The target was a histidine phosphatase family protein from Mycobacteriales. Its site was a patch made mostly of loops, with some helix and strand, where prolines and aliphatic side chains lay among charged and polar ones.

Target sequence: MKLIIIRHGETEWTVHRRYTGSTDLDLTPHGRGQASALAPLIDRMLSGHSARAISSPLGRATETAALALPGWPVTVDPLVSEYDYGDYEGLTKTQIDSLAPSWDIWRDGCAHGESTEAVGKRADSFLDAQPGTGDEAVVVVTHGHFSRILAARALGLTPESGRLFASITASISVIEDYHGERCVGRWNVDAALLPR

Starting antibody Fv: VH: QVQLVQSGAEMKKPGASVKVSCKASGYTFTSYTIHWVRQAPGQGLEWMGWIYIEFNIKNYAQKFQDWVTMTRDTSINTAYMELRLRSDDTAVYYCARQDYRLLPQILPDWGQGTLVTVSS VL: DIQMTQSPSFLSASVGDRVTITCRASQGISNYLAWYQQKPGKAPKLLIYAASNLERGVPSRFGGSGSGTEFTLTISSLQPEDFATYYCQQNLYSRWTFGPGTKVEIK

A model of the two together, with the target as the first chain:
Amino acid sequence: MKLIIIRHGETEWTVHRRYTGSTDLDLTPHGRGQASALAPLIDRMLSGHSARAISSPLGRATETAALALPGWPVTVDPLVSEYDYGDYEGLTKTQIDSLAPSWDIWRDGCAHGESTEAVGKRADSFLDAQPGTGDEAVVVVTHGHFSRILAARALGLTPESGRLFASITASISVIEDYHGERCVGRWNVDAALLPR
Amino acid sequence: QVQLVQSGAEMKKPGASVKVSCKASGYTFTSYTIHWVRQAPGQGLEWMGWIYIEFNIKNYAQKFQDWVTMTRDTSINTAYMELRLRSDDTAVYYCARQDYRLLPQILPDWGQGTLVTVSS
Amino acid sequence: DIQMTQSPSFLSASVGDRVTITCRASQGISNYLAWYQQKPGKAPKLLIYAASNLERGVPSRFGGSGSGTEFTLTISSLQPEDFATYYCQQNLYSRWTFGPGTKVEIK
């Protein structure tokens, strides 16, 4: 199974590096442009495979899906929603560091939100629900921390291994089978850096 | 048959909180998302947010982010919406179930509504 | 936020009439539009999703069309049970936004 992971486009809070979980924000005009630019890249990443699309129900993800996958039937799955940041919702890392020095989301999780282990469990539930056939690709439109944890879990790594995967808005990443091994095919591909 | 039965009407003062319940039957409660929508007297419908029951995943409209809390109790198949009330929060509050998982997200199943009146 | 408008705000019609209600979005929403019917004292009822698809159990006299910024609900032959308020609703951008409603009254 080819798994294509898309992080939603820019919002006002991604510009200002605010943790955005349950708060439902629109894409910026730039974010909409990013999302639109993904459509030809997704066609290339599919390489002729049939595909189905899944989006987080959060507005920034559904807006990205509508622009990046025009005319596609898109399934909504709450399992691919962002990490629930709890008490840290809307804060910057600097603000959190003032409240909780040495805080590390991968180790500590978020008070009144989720732990990294909990997000890993719902990533597993999502992956387990996908058919195991090798021919159909799955395109998932999701979020910063969830995409990193999803990749870690798809590779059989611990959820905390998501710390090793960088993520930018409107990026495309591919996990696929290579010579019988589950591998990262491409990671964190920016539409602005690729030829059309 | 899908049914969503809400708690009865409430009368409250500004600054109080209200907790409206929405008891579900006729389907697997944990497998679906519940939305909350309100309608002030003589006004249109206003979406407030949703909760996905199984994993307690929530999304609030930005207007309501600091004022509303959505919860559930899976042992009694009940979703809750709690709102810290202001004088302009008089409305009928509806719960609704998202049945289709495709975009666009739609609300085919609604509760009967709960009138919350805020008076000084 | 997306502004939704509807026209007309009110209309008066007879049984058997063809009725047309228009909904406009302040920016493009593709086909991410639904139509709801609401009778007094009742919860809204879903009629149409994705601009043109009839919800199960909705009579075939209801039809939806449009994309982008302009959408239409048509009732081809108005029946006594169709006197209600009709709301359009988008759910593409940010959060769901409903139109202000169109009240259909018996003449």

Every structure and outcome here came from computation, and no affinity was measured. Numbering is sequential along each chain, and antibody residues are marked heavy-chain or light-chain.

At the start, heavy-chain CDR-H2 rested on target Pro57, Leu58, Pro78 and Leu79, while CDR-H3 met target Val74 and Val76. Light-chain CDR-L3 hydrogen-bonded to target Asp24 and Asp26. Each design was made from the running best, initially this antibody, and compared with it.

The first design made the light-chain swap Tyr93Ile in CDR-L3, where the tyrosine lay against target Glu63. It ranked lower and was dropped. The model could not place it reliably, so any reason is a guess: in this background, the smaller side chain may have given the loop too little support.

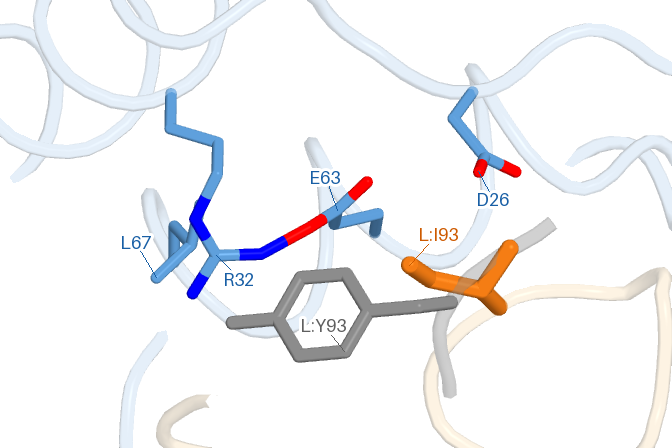
Light-chain Tyr93Ile is shown with the old side chain in gray, the new one in orange, and target Asp26, Arg32, Glu63 and Leu67 in blue. In every panel, a dashed line is a polar contact in that particular model; the discussion ignores those that don't recur across predictions.

Heavy-chain Thr33Arg + Gln105Val changed a CDR-H1 threonine that grazed target Pro78 and a CDR-H3 glutamine that rested on target Val76. The pair was predicted to diminish binding sharply, and no dependable pose emerged. A long, charged arginine may have fitted poorly beside the proline, though either swap could have been responsible.

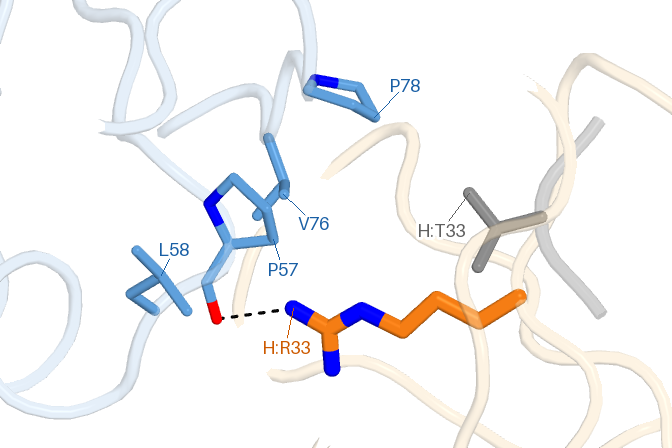
Heavy-chain Thr33Arg is shown with target Pro57, Leu58, Val76 and Pro78.

Light-chain Tyr32Trp + Tyr93Ile replaced a CDR-L1 tyrosine that only brushed target Ala66, along with the tyrosine on target Glu63. This design ranked higher and became the running best. The tryptophan lay against target Thr62, Val74 and Val76, and the isoleucine kept the Glu63 contact. Heavy-chain Leu103 gained target Pro73, while heavy-chain Ile57 left target Pro78. Since the isoleucine alone had ranked lower, the broad indole ring probably supplied the benefit, by itself or in partnership with it.

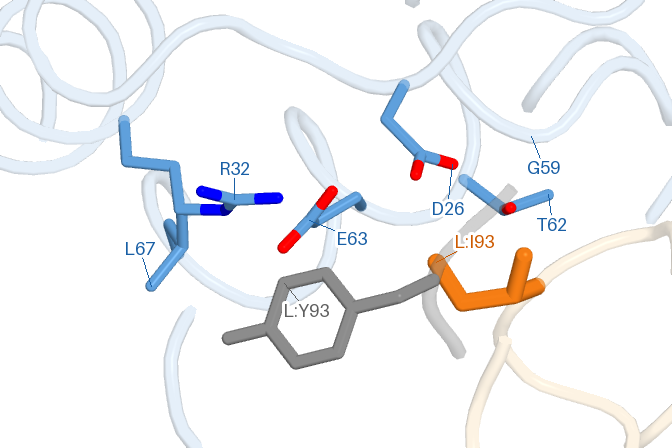
Light-chain Tyr93Ile appears near target Gly59, Thr62, Glu63 and Leu67.

Next came heavy-chain Gln105Gly with light-chain Ser30Ala + Trp32Tyr. The glutamine touched target Val76, the CDR-L1 serine had no lasting contact, and the tryptophan covered target Thr62, Val74 and Val76. By the model, the result was far less likely to bind, and its placement was uncertain. Shrinking both side chains on target Val76 may have uncovered that hydrophobic surface.

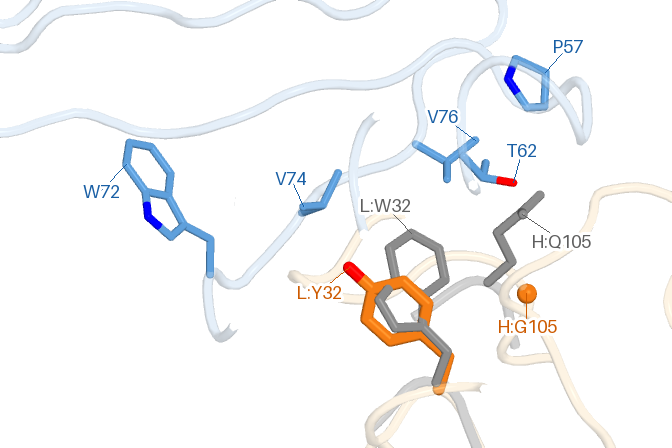
Light-chain Trp32Tyr and heavy-chain Gln105Gly are drawn with target Thr62, Trp72, Val74 and Val76.

Light-chain Ser94Gly changed a CDR-L3 serine that touched target Leu58 and hydrogen-bonded to target Asp24 and the Gly59 backbone. It ranked lower, without a trustworthy pose. Glycine has no hydroxyl and makes a loop more flexible, which may have been costly with the neighbors present at this stage.

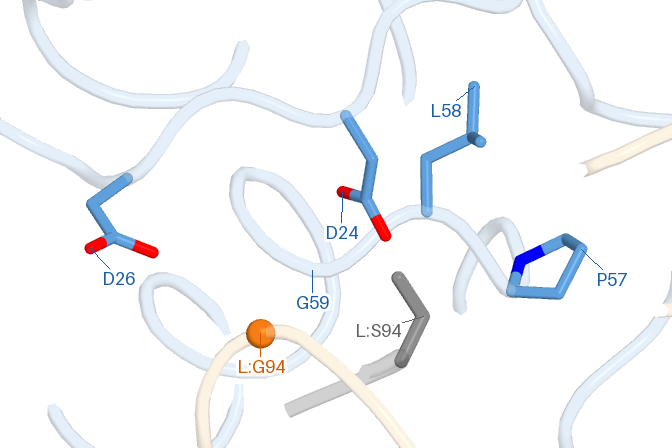
Light-chain Ser94Gly is laid onto the earlier design's pose beside target Asp24, Leu58 and Gly59.

In CDR-H2, heavy-chain Ile57Tyr replaced an isoleucine leaning on target Arg122. The swap was predicted to diminish binding greatly. No reliable complex was obtained, but a long, rigid phenol may not have fitted where the branched aliphatic chain had.

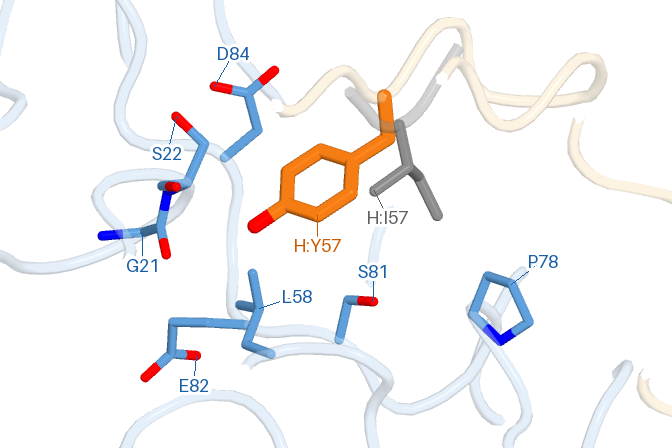
Heavy-chain Ile57Tyr is shown among target Ser22, Leu58, Pro78, Ser81 and Glu82.

Heavy-chain Ile57Trp + Asn59Trp altered that same contact with target Arg122, plus a CDR-H2 asparagine that hydrogen-bonded to target Asp24 and touched Leu58. The design ranked far lower and could not be positioned with confidence. Two indoles so close together plausibly crowded the interface.

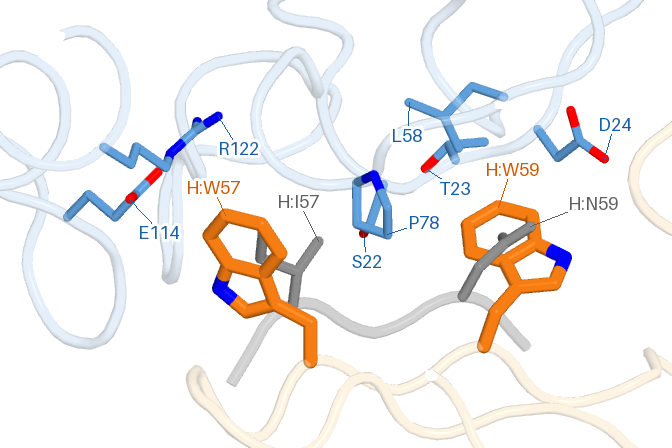
Heavy-chain Ile57Trp + Asn59Trp appears with target Asp24, Leu58, Pro78 and Arg122.

Light-chain Leu92Asn changed a CDR-L3 residue whose backbone hydrogen-bonded to target Thr62. The model judged it less likely to bind and left its pose unresolved. Asparagine could offer the same backbone bond, so that contact did not explain the result. The loop may have preferred a larger, less polar side chain.

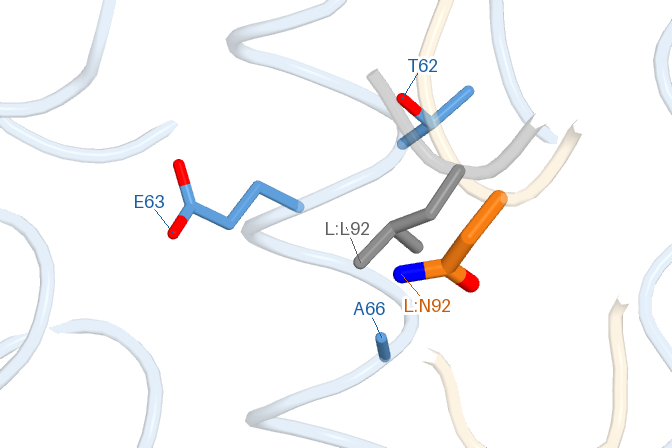
Light-chain Leu92Asn is overlaid on the earlier design's pose near target Thr62, Glu63 and Ala66.

Heavy-chain Arg101Gln + Leu103Ile, in CDR-H3, was combined with light-chain Ser94Tyr. On the target, the arginine skimmed Thr75 and Val76, the leucine covered Pro73, Val74 and Thr75, and the serine engaged Asp24, Leu58 and Gly59. Predicted binding was about unchanged, so the running best stayed. Neither new heavy-chain residue held a steady contact, but the new tyrosine met target Pro57, heavy-chain Tyr100 reached target Val76, and heavy-chain Asn59 bonded to the target's Ser22 backbone. Gains and losses apparently balanced.

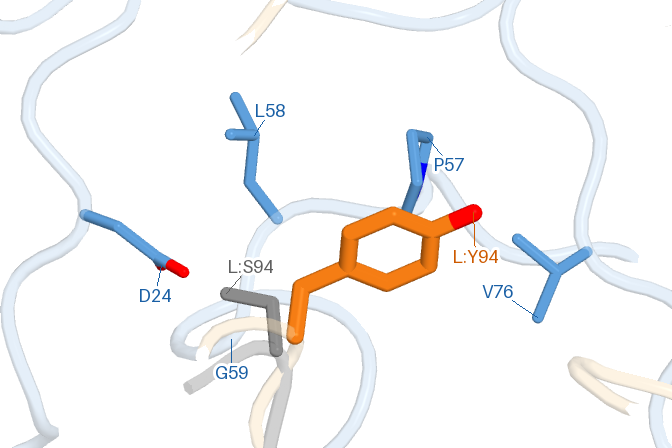
Light-chain Ser94Tyr is drawn with target Asp24, Pro57, Leu58 and Gly59.

Heavy-chain Ile57Ser + Tyr100Phe exchanged the isoleucine on target Arg122 and a CDR-H3 tyrosine on target Asp77 and Pro78. It ranked much lower, with no credible pose. Serine may have offered too little nonpolar surface, although the loss of the tyrosine hydroxyl could also have mattered.

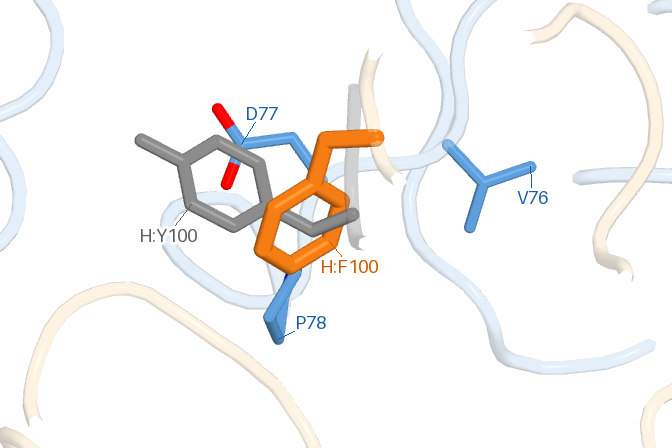
Heavy-chain Tyr100Phe is shown beside target Val76, Asp77 and Pro78.

Light-chain Arg95Lys changed the CDR-L3 arginine that formed a salt bridge with target Asp26 and a hydrogen bond to the target's Asp24 backbone. It was predicted to diminish binding steeply, and the model settled on no clear arrangement. Positive charge alone seemed insufficient: arginine's flat guanidinium can span neighboring acceptors in a way that lysine's amine cannot.

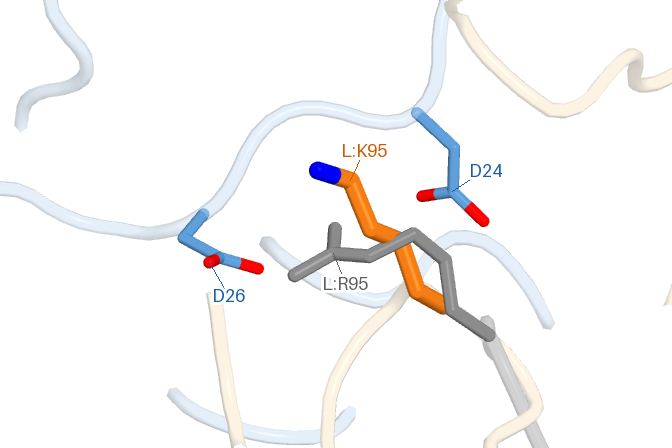
Light-chain Arg95Lys appears with target Asp24 and Asp26.

Heavy-chain Tyr52Leu + Asn59Leu + Leu103Gln spanned CDR-H2 and CDR-H3. On the target, the tyrosine touched Pro78 and Leu79, the asparagine Asp24 and Leu58, and the leucine Pro73 through Thr75. This design was far less likely to bind, by the model, and lacked a dependable pose. Poorer packing along that largely nonpolar stretch was a possible cause, but no single swap could be blamed.

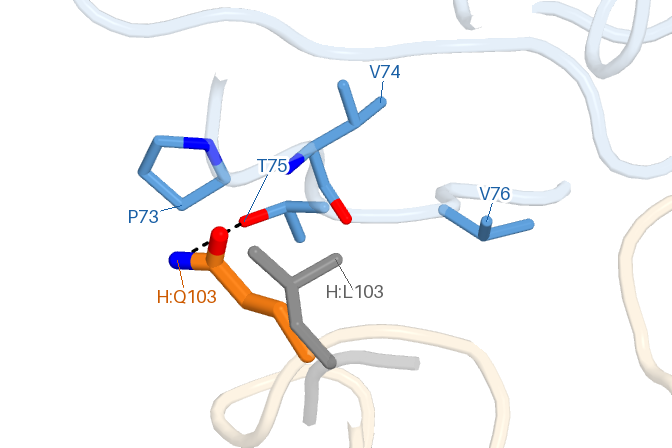
Heavy-chain Leu103Gln is drawn against target Pro73, Val74, Thr75 and Val76.

Heavy-chain Ile57Val shortened the side chain on target Arg122 by one carbon. It ranked far lower, and its contacts could not be read reliably. With larger and smaller replacements both faring poorly, this position seemed to need isoleucine's particular size and shape.

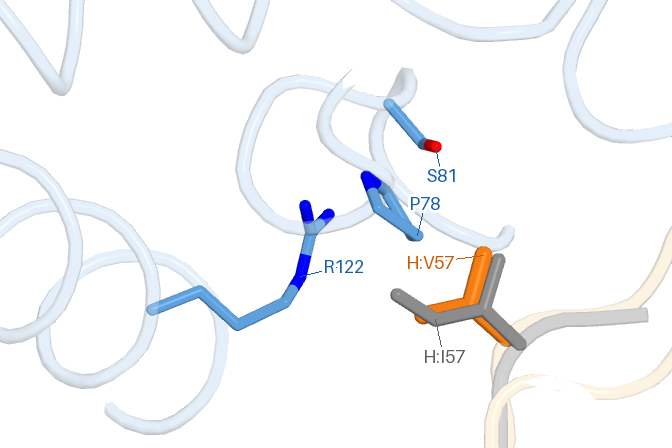
Heavy-chain Ile57Val is shown with target Pro78, Ser81 and Arg122.

Heavy-chain Trp50Phe + Tyr100Met replaced the CDR-H2 tryptophan on target Pro57 and the tyrosine on target Asp77 and Pro78. The pair was predicted to boost binding and was carried forward. Phenylalanine kept target Pro57 and methionine kept Pro78, while heavy-chain Ile57 regained target Pro78 and light-chain Arg95 settled against target Asp24. Slimmer hydrophobic side chains may have allowed closer seating, though neither swap was tested alone.

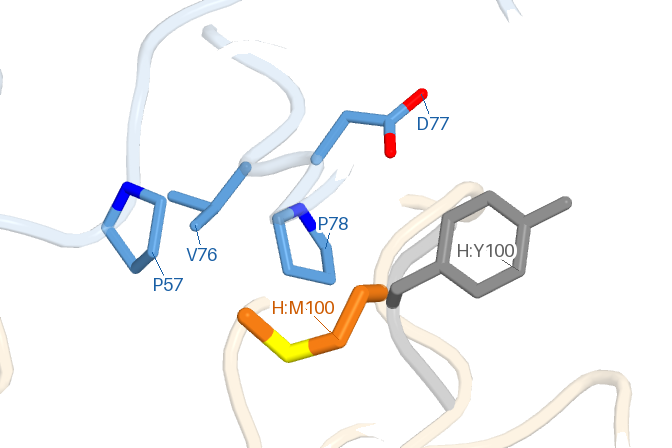
Heavy-chain Tyr100Met appears among target Pro57, Val76, Asp77 and Pro78.

Heavy-chain Ile57Tyr + Arg101Ile changed the isoleucine, now on target Pro78, and an arginine with no persistent target contact. The design ranked far below the running best and gave no reliable pose. The tyrosine was the likelier cause, since it had been strongly disfavored on its own.

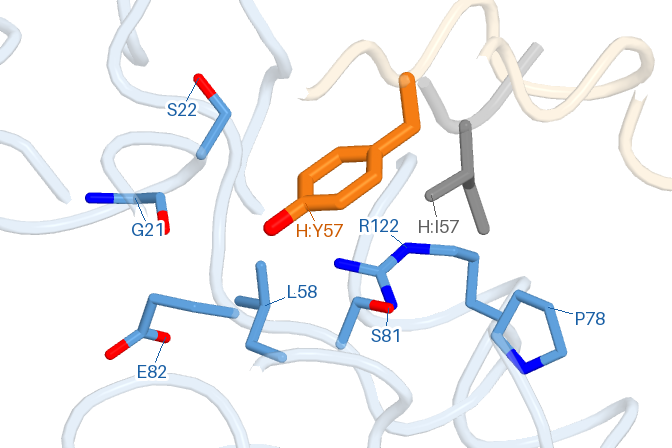
Heavy-chain Ile57Tyr is drawn with target Leu58, Pro78, Ser81 and Arg122.

Light-chain Leu92Tyr revisited the leucine whose backbone bonded to target Thr62. It was more likely to bind, by the model, and became the running best. The tyrosine only grazed target Trp72 and Val74. Elsewhere, heavy-chain Asn59 gained packing and a hydrogen bond at target Pro57, and heavy-chain Gln62 reached target Asp24. Heavy-chain Leu103 and light-chain Trp32 both left target Val74, and the latter also left Thr62. The benefit may therefore have come from a shift of the interface more than from the ring's own contacts.

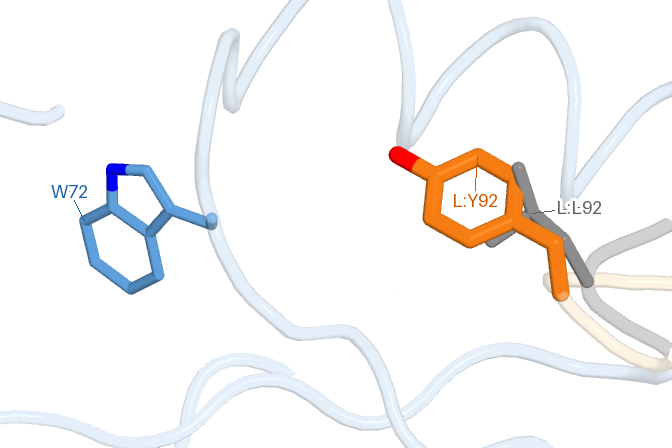
Light-chain Leu92Tyr is shown by target Trp72, with the old binder laid onto the new pose.

Heavy-chain Asn59Ser + Leu102Thr was joined with light-chain Ser94Gly. The asparagine and the old serine each touched target Pro57 and hydrogen-bonded to its backbone. That serine also bonded to target Thr62, while the CDR-H3 leucine had no stable contact. The design ranked higher and was kept. The new serine stayed on target Pro57, the threonine brushed Thr75, and the glycine skimmed Thr62 and Val76. Light-chain Ile93 gained target Ala65. Smaller residues may have allowed a fit worth the lost hydrogen bonds. The glycine had ranked lower alone in an earlier background, so its effect probably depended on its neighbors or was outweighed by them.

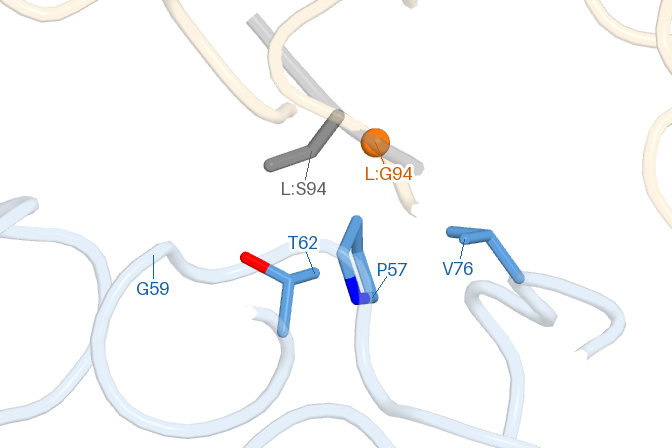
Light-chain Ser94Gly appears with target Pro57, Gly59, Thr62 and Val76.

That design was the best overall, ranking far higher than the start with a confidently predicted interface. It carried heavy-chain Trp50Phe + Asn59Ser + Tyr100Met + Leu102Thr and light-chain Tyr32Trp + Leu92Tyr + Tyr93Ile + Ser94Gly.

Final sequence: VH: QVQLVQSGAEMKKPGASVKVSCKASGYTFTSYTIHWVRQAPGQGLEWMGFIYIEFNIKSYAQKFQDWVTMTRDTSINTAYMELRLRSDDTAVYYCARQDMRTLPQILPDWGQGTLVTVSS VL: DIQMTQSPSFLSASVGDRVTITCRASQGISNWLAWYQQKPGKAPKLLIYAASNLERGVPSRFGGSGSGTEFTLTISSLQPEDFATYYCQQNYIGRWTFGPGTKVEIK

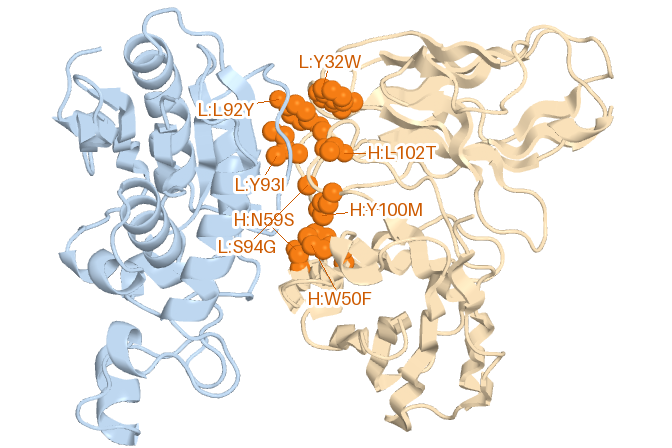
The whole final complex is shown with the target in pale blue, the binder in pale orange, and side chains that differ from the start as orange spheres.

The predictions favored closely fitted hydrophobic cover over target Pro57, Pro78 and Leu79, supplied by heavy-chain Phe50, Tyr52, Phe55, Ile57 and Met100. Along target Pro73 to Val76, they favored the large ring of light-chain Trp32, alongside aliphatic light-chain Ile93 and heavy-chain Leu103, with heavy-chain Gln105 hydrogen-bonding to the target backbone. Target Asp24 and Asp26 called for arginine at light-chain position 95, which ended up salt-bridged to both, supported by hydrogen bonds from heavy-chain framework Gln62 and Gln65. Tyrosine was preferred at light-chain position 92, while small residues at heavy-chain 59 and light-chain 94 were favored only as part of a combination.

The predictions argued against replacing heavy-chain Ile57 or light-chain Arg95, even with close chemical relatives, and against asparagine at light-chain position 92. They also disfavored combinations that added bulk to CDR-H2 or stripped side-chain cover from target Val76.